# Fitting a helical minibinder to an acyltransferase surface

The site posed a problem of mixed chemistry: a binder had to cover a long stretch of aliphatic and aromatic side chains while also satisfying loops rich in arginine and lysine. The target was a phospholipid/glycerol acyltransferase domain-containing protein from unclassified Elusimicrobiota, and the starting design was a 68-residue minibinder of two helices joined by a short loop. All structures and binding effects came from computational prediction, not measurement.

Target sequence: MLRVFRFLFLSAIKILGRIFYRFDFEWVGTPPQRPFERIRLNILLNHTSLLEPVVLSLLPFSYLWKTAGEAAFPAADITMNRSVAGTLYAALAPHPISISRRRDHTWRKFLELASGGALIFMTPEGRMKRLNGLDKHGKLMTVRRGVAEVLREIDDGDMLVMHSGGLHHVLAPGWKFPRLFKEIRFRFELLPIVGYKRFLDANRSGFEERVIADLEERRDRHCFSPATREAVELQAA

Starting binder: GLSDEEIEAIKSEIEEIMDELKEEIDEDEDYIEEALEEDDADAYALFYAYLLSVIFYQLLQFLYFFLS

The predicted pose of the binder on its target:
Amino acid sequence: MLRVFRFLFLSAIKILGRIFYRFDFEWVGTPPQRPFERIRLNILLNHTSLLEPVVLSLLPFSYLWKTAGEAAFPAADITMNRSVAGTLYAALAPHPISISRRRDHTWRKFLELASGGALIFMTPEGRMKRLNGLDKHGKLMTVRRGVAEVLREIDDGDMLVMHSGGLHHVLAPGWKFPRLFKEIRFRFELLPIVGYKRFLDANRSGFEERVIADLEERRDRHCFSPATREAVELQAA
Amino acid sequence: GLSDEEIEAIKSEIEEIMDELKEEIDEDEDYIEEALEEDDADAYALFYAYLLSVIFYQLLQFLYFFLS
């Protein structure tokens, strides 16, 4: 029953996104025939908007069903104390894995879920890019090291990197309501995890720094430079 | 169907939930940044709650537009 509720929630986003938006989508490189079958880790890069979950419109229903049953649902204590978000989270994940602020046994338990086959989703930048191309504190958008810790625990399957083309023309930070019927760009990149970890030499020190640098380079290569183009489109609107 | 008064009442409730949820999302962004700067482990659990909150906010936005 819980899987069905999660699936319906994700499917609603997919359907509404397809109703209200046109997607300009492409793969980086040539994907395999069944690109969503072996995904273990999903990351979104170039985070610019609260609307970016609309990317679910590009995922097949079979993958959303897999997500509804296999995704990990960790929690922090502060989340469970939120009025709206806490109620929502309790409805979708009534027995979450609590993670403390320290990398203690609770963090290790979460990493064991990743190694045990749980499907992981991350936005490893942690913030939304503003119109000037920087975060809300005027700093560069950086990938954080936690994604590398998760990668260490996964020894099969693929990482799906979802490159946002930027959504400031649709829902910029601080806006209440999105503009409808706009064109939204995404690029998907599929990286076999074992090969990726070998490419970055996961057994040597400095792996986390190499993951951060590589993902930032891929973000910068495969998403548009959003500040100038998106600012021009917002001004013209 | 629903009357114009019932529709406006539903839209008002959606807007109240959206306003409160937006505040929670903004606070989570601040906590996530601080947690990432301090390398706290729970930053990644905050990402999941943040993602679910943003998805629900988006659903409420779509519902609000549908009723408009």

In the starting model, the binder's first helix and loop offered acidic side chains to target residues including R82, R101, R103, R127 and K176. Its second helix lay along a largely hydrophobic surface that included target F9, I13, P53, F73 and Y89. Each mutant was built from, and compared with, the parent, meaning the best design at that point. All edits were to the binder.

## 1. E24Y + I32D + D42K + L59F

This mutant ranked far lower than the parent and could not be placed reliably on the target. In the parent, binder E24 hydrogen-bonded to the backbone of target S83, V84 and A85, and binder D42 lay against target R101. Losing those bonds or putting lysine beside arginine could have hurt, but neither was tested alone.

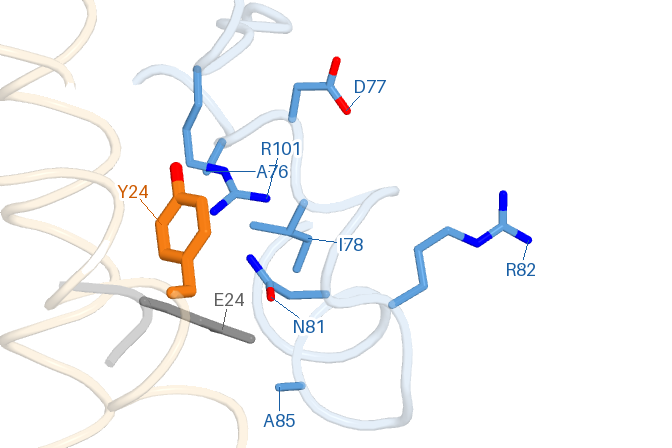
E24Y near target I78, R82 and A85, with the old side chain gray, the new one orange and target residues blue. In every panel, a dashed line is a polar contact in that particular model; the description keeps to bonds found in a majority of the models.

## 2. E20Q + L51M + I55L + Q61R

These edits came out behind in the prediction. Binder Q20 kept its predecessor's contacts and M51 settled against target P53, but binder L55 no longer reached target F9. Binder R61 lay against target F177 and lacked the glutamine's hydrogen bond to the K176 backbone. Those losses may have outweighed the added packing.

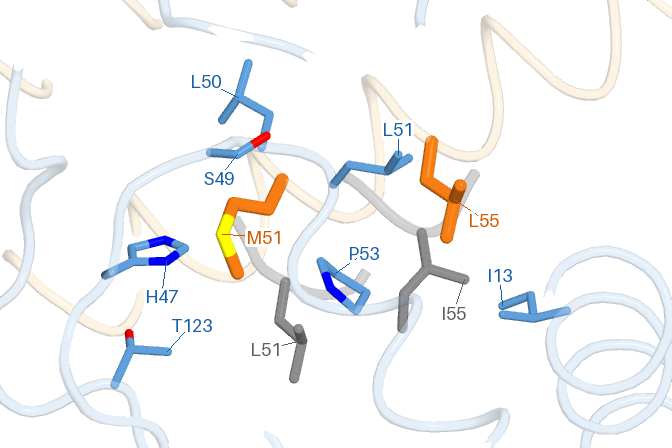
I55L and L51M beside target I13, H47, L50 and P53.

## 3. L36I + D39E + L52M + I55M

The modelled interaction got weaker. The hydrophobic replacements kept their partners, with binder M52 adding target L88. In the binder's loop, however, E39 lost the salt bridges that aspartate had made with target R103 and R145. The charge was unchanged, suggesting that the placement of the carboxylate mattered.

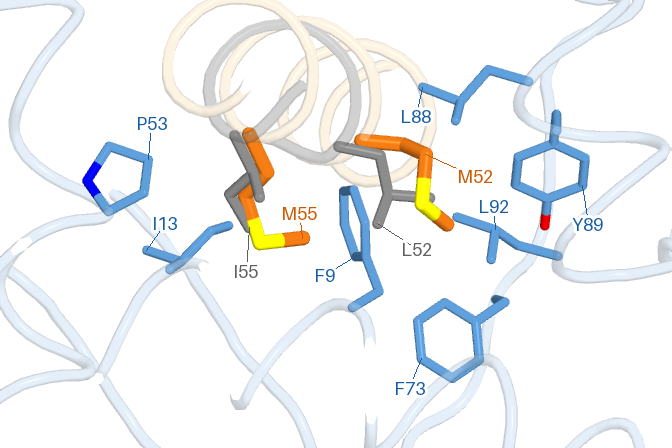
L52M and I55M among target F9, I13, F73, L88 and Y89.

## 4. A49E + L59F

The pair ranked lower. On the second helix, binder E49 gained hydrogen bonds to target T79 and the A76 backbone, while binder F59 kept the leucine's partners. Elsewhere, binder D39 and Y44 lost hydrogen bonds to target R103 and G146, respectively, so the local gain may have cost some fit near the binder's loop.

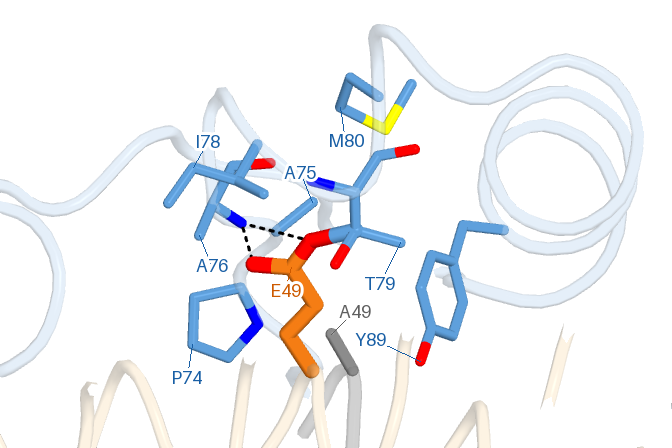
A49E with target A75, A76, T79 and Y89.

## 5. E24Q + L36V + F47H + F62Y

The modelled interface deteriorated. Binder Q24 lacked the glutamate's hydrogen bonds to the target backbone, the smaller V36 lost target G126, and binder Y62 lost target G17 and Y21. Binder H47 added contact with target R144, apparently too little to compensate.

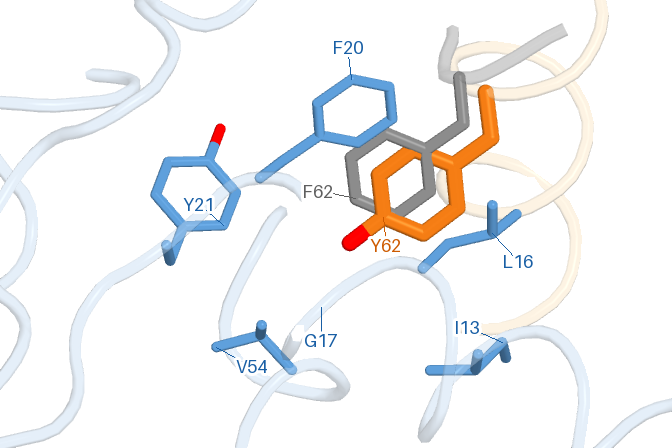
F62Y facing target L16, G17, F20 and Y21.

## 6. D19L + E24Y + A45E + S53P

This combination was predicted to be severely damaging, and no dependable binding arrangement emerged. It removed the acids at binder 19 and 24, which had engaged target K176 and the backbone around V84. Glutamate probably crowded the space that binder A45 had occupied against target P74 and I99, and proline may have disrupted the second helix.

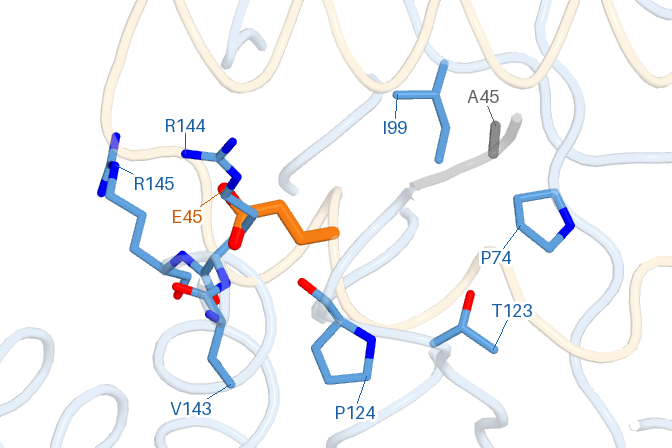
A45E laid onto the parent's pose, near target P74, I99 and T123.

## 7. E15Q + E24L + L36V + A41H

The mutant fell far behind in the prediction, with its position on the target uncertain. Binder A41 had nestled against target R103 and W107, where a histidine ring might not fit. Leucine at binder 24 also had no side-chain hydrogen bonds to offer, leaving more than one plausible cause.

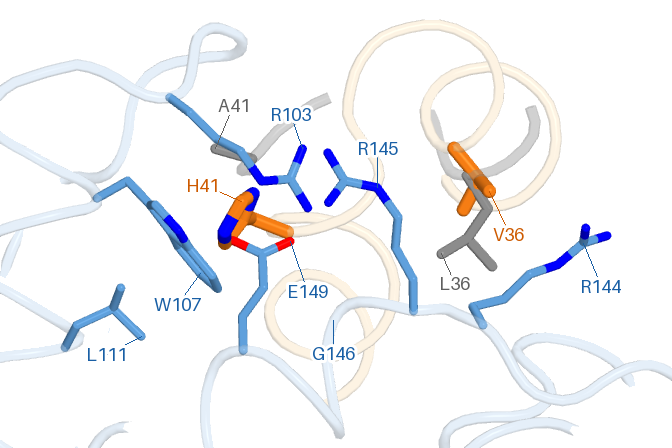
A41H and L36V superimposed on the parent's pose, with target R103, W107 and R144.

## 8. A41G + L59F

Together these edits weakened the modelled interaction. Binder F59 again retained target F9, A12 and I13. Binder G41 only grazed target R101, having lost the alanine's backbone hydrogen bond and packing, and binder D39 lost its salt bridge to target R103. Glycine's flexibility and missing methyl group may have loosened the start of the second helix.

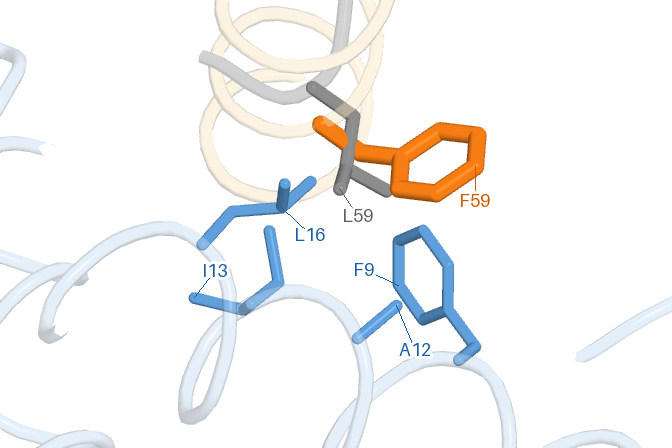
L59F beside target F9, A12, I13 and L16.

## 9. E33D + V54A

This mutant ranked below the parent. Binder D33 kept a salt bridge to target R127 and added one to K136, but binder A54 scarcely reached target L50 and P53, which valine had covered. The extra charge pairing apparently did not repay the lost hydrophobic contact.

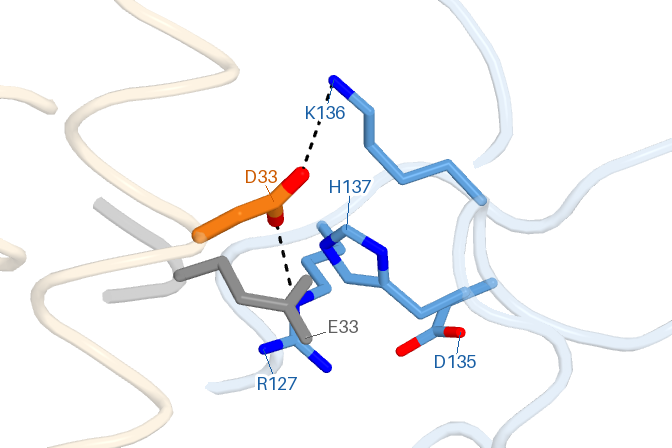
E33D among target R127, D135, K136 and H137.

## 10. D30E + A41Q

The prediction put this pair far behind and gave no trustworthy complex. D30E preserved the charge that had paired with target K136, whereas A41Q enlarged a residue tucked against target R103 and W107. Crowding at binder 41 seemed the likelier cause, consistent with the histidine mutant.

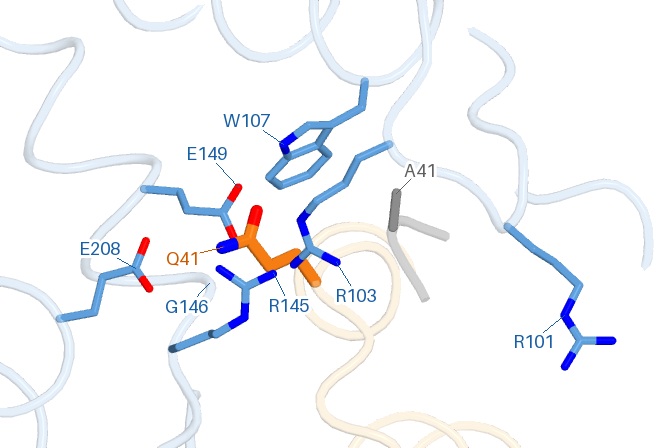
A41Q placed on the parent's pose, near target R101, R103, W107 and R145.

## 11. Y31E + L36F + E37D + A49E

This mutant ranked higher and became the parent, carrying all four edits forward. Binder E31 traded packing against target I78 for a salt bridge with R82. Binder D37 paired with target R127 and R144 as well as K139, and binder F36 retained target G126 and R144. Binder E49 lay against target M80 and Y89.

Better charge matching along the first helix was a plausible explanation, although no edit was isolated. A49E had also appeared in a lower-ranked mutant, so its own contribution remained unclear.

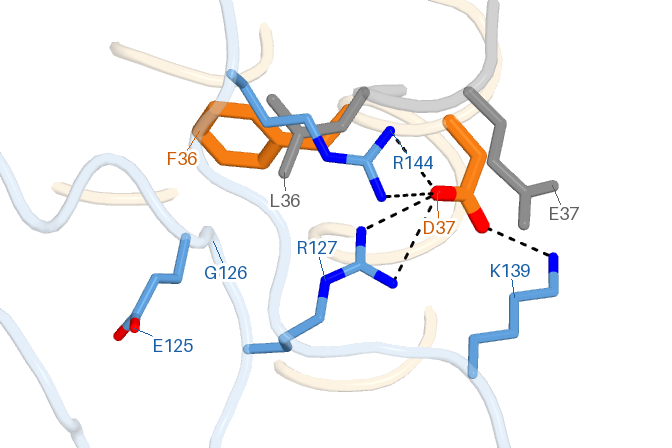
L36F and E37D with target G126, R127, K139 and R144.

## 12. V54F + Q61Y

The modelled interface deteriorated sharply relative to the new parent. Binder F54 kept target L50 but lost P53, and binder Y61 met target F177 without bonding to the K176 backbone. Alongside the earlier alanine and arginine edits, this suggested that valine's size suited binder 54 and glutamine's amide suited binder 61.

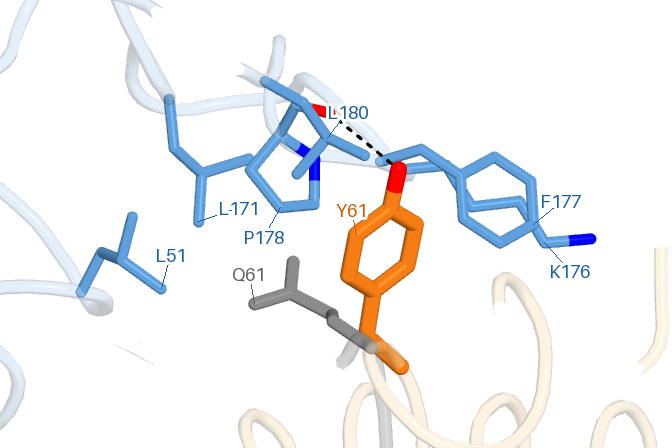
Q61Y near target K176, F177 and P178.

## 13. E24R + L52H

These edits were predicted to be damaging, and the binder shifted on the target. Binder R24 gave up the glutamate's backbone hydrogen bonds and brought positive charge to a position that had faced target R82. The more polar H52 kept target Y89 but lost F73 and L92. Either change could have unseated the binder.

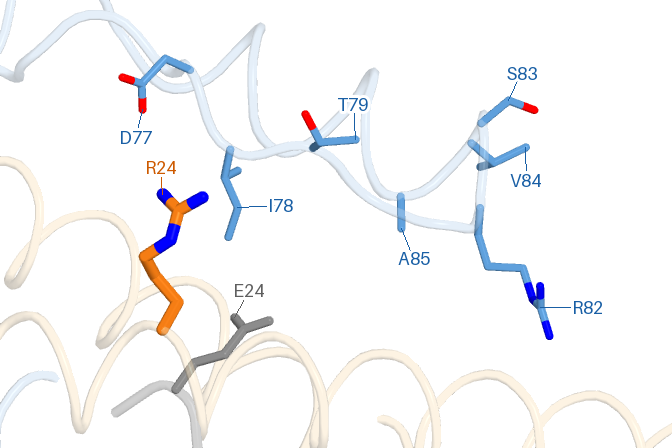
E24R with target I78, R82, S83, V84 and A85.

## 14. F47S + E49A + I55L + F65I

This set ranked far lower. Binder S47 lost target M122 and only brushed T123, while binder I65 retained target L180 but not F20, F177 or P178. Binder A49 exchanged target M80 and Y89 for T79, and binder L55 lost target I13. Removing two aromatic rings probably left too much hydrophobic surface uncovered.

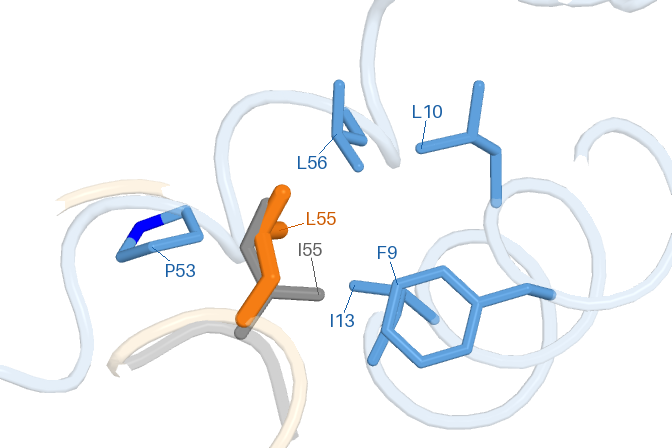
I55L beside target F9, I13 and P53.

## 15. Q58T + L59F

The modelled interaction got stronger, and both edits passed into the parent. Binder T58 hydrogen-bonded to the backbone of target L50, replacing the glutamine's bonds to target L51 and V54. Binder F59 reached target A12 in addition to F9 and I13, and binder Y48 gained target F73 and F110.

L59F had previously appeared only in lower-ranked mutants. A shorter neighbour may have helped the ring settle, but the parent had changed too.

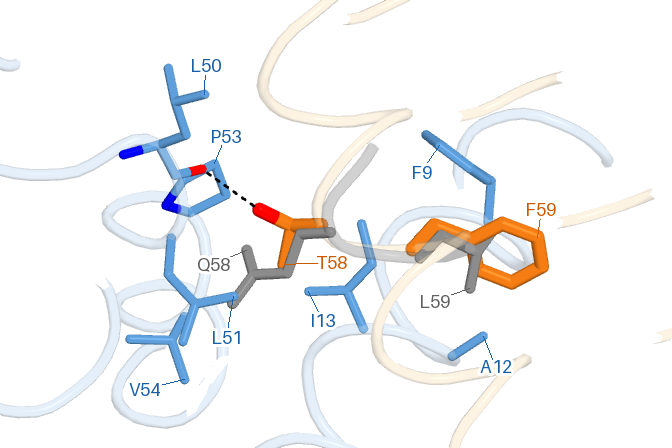
Q58T and L59F among target F9, A12, I13, L50 and P53.

## 16. E24V + F47E + Y48R + F62R

The mutant came out far behind in the prediction, without a credible bound position. In the parent, binder F47 had rested on target M122, binder Y48 among target F73, F110 and F121, and binder F62 against target L16 and F20. Burying charges there would probably have been costly, and valine removed the carboxylate at binder 24 as well.

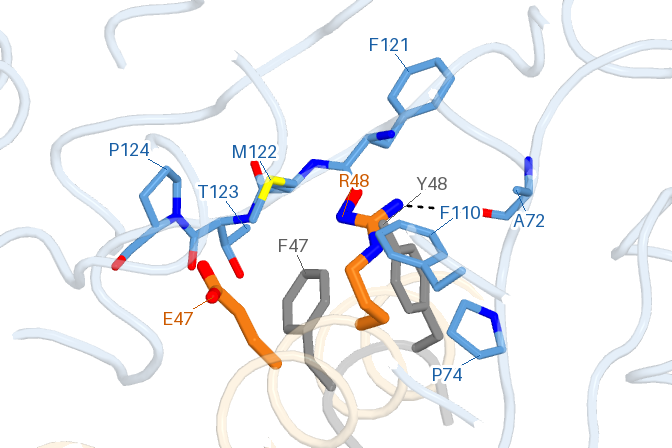
Y48R and F47E near target P74, F110, F121 and M122.

## 17. E20I + T58Q

This pair ranked much lower. Binder I20 lost contact with target V84, and binder Q58 returned to the backbone of target L51 and V54. Farther away, binder E38 and D40 lost salt bridges to target R101. The result was consistent with threonine helping at binder 58, though E20I could equally have contributed.

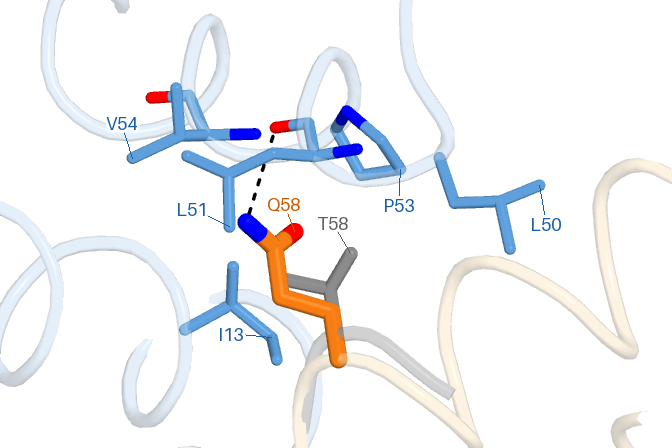
T58Q beside target L50, L51, P53 and V54.

## The resulting design and what the target favored

The best design was mutant 15, which ranked far higher than the start and had a confidently predicted interface. It carried Y31E + L36F + E37D + A49E + Q58T + L59F.

Final binder: GLSDEEIEAIKSEIEEIMDELKEEIDEDEDEIEEAFDEDDADAYALFYEYLLSVIFYTFLQFLYFFLS

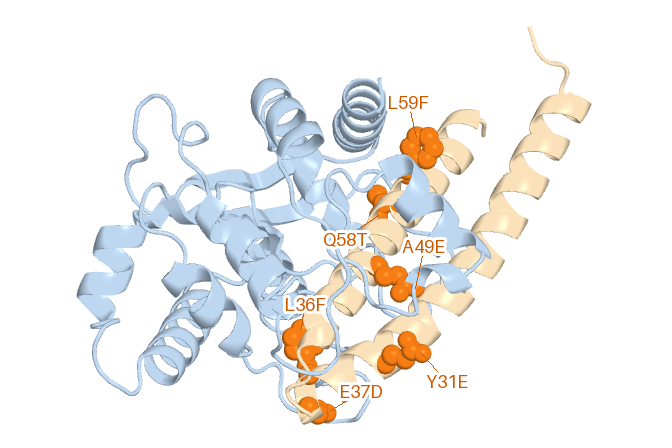
The final complex, with the target pale blue, the binder pale orange and side chains differing from the start as orange spheres.

Because every mutant combined edits, preferences at single positions remained inferences. Along the binder's first helix and loop, the predictions favored well-placed acids: E31 toward target R82, D37 toward target R127, K139 and R144, and D39 toward target R103 and R145. Binder E24 accepted backbone hydrogen bonds at the start of a target helix, a natural site for a carboxylate, and every mutant replacing it ranked lower.

Along the second helix, the predictions favored alanine at binder 41 and probably 45, aromatic rings at 47, 48, 62 and 65, and aliphatic side chains at L52, V54 and I55. Binder T58 and Q61 supplied neutral polar groups to the target backbone within this hydrophobic stretch. Binder F36, E49 and F59 belonged to the best design, with less evidence of individual benefit.

The predictions argued against putting charges in the aromatic positions, changing the size of binder 41 or 54, introducing proline mid-helix, or pointing basic residues at the target's arginines. They favored keeping the hydrophobic face covered while matching the basic loops with acids of suitable reach.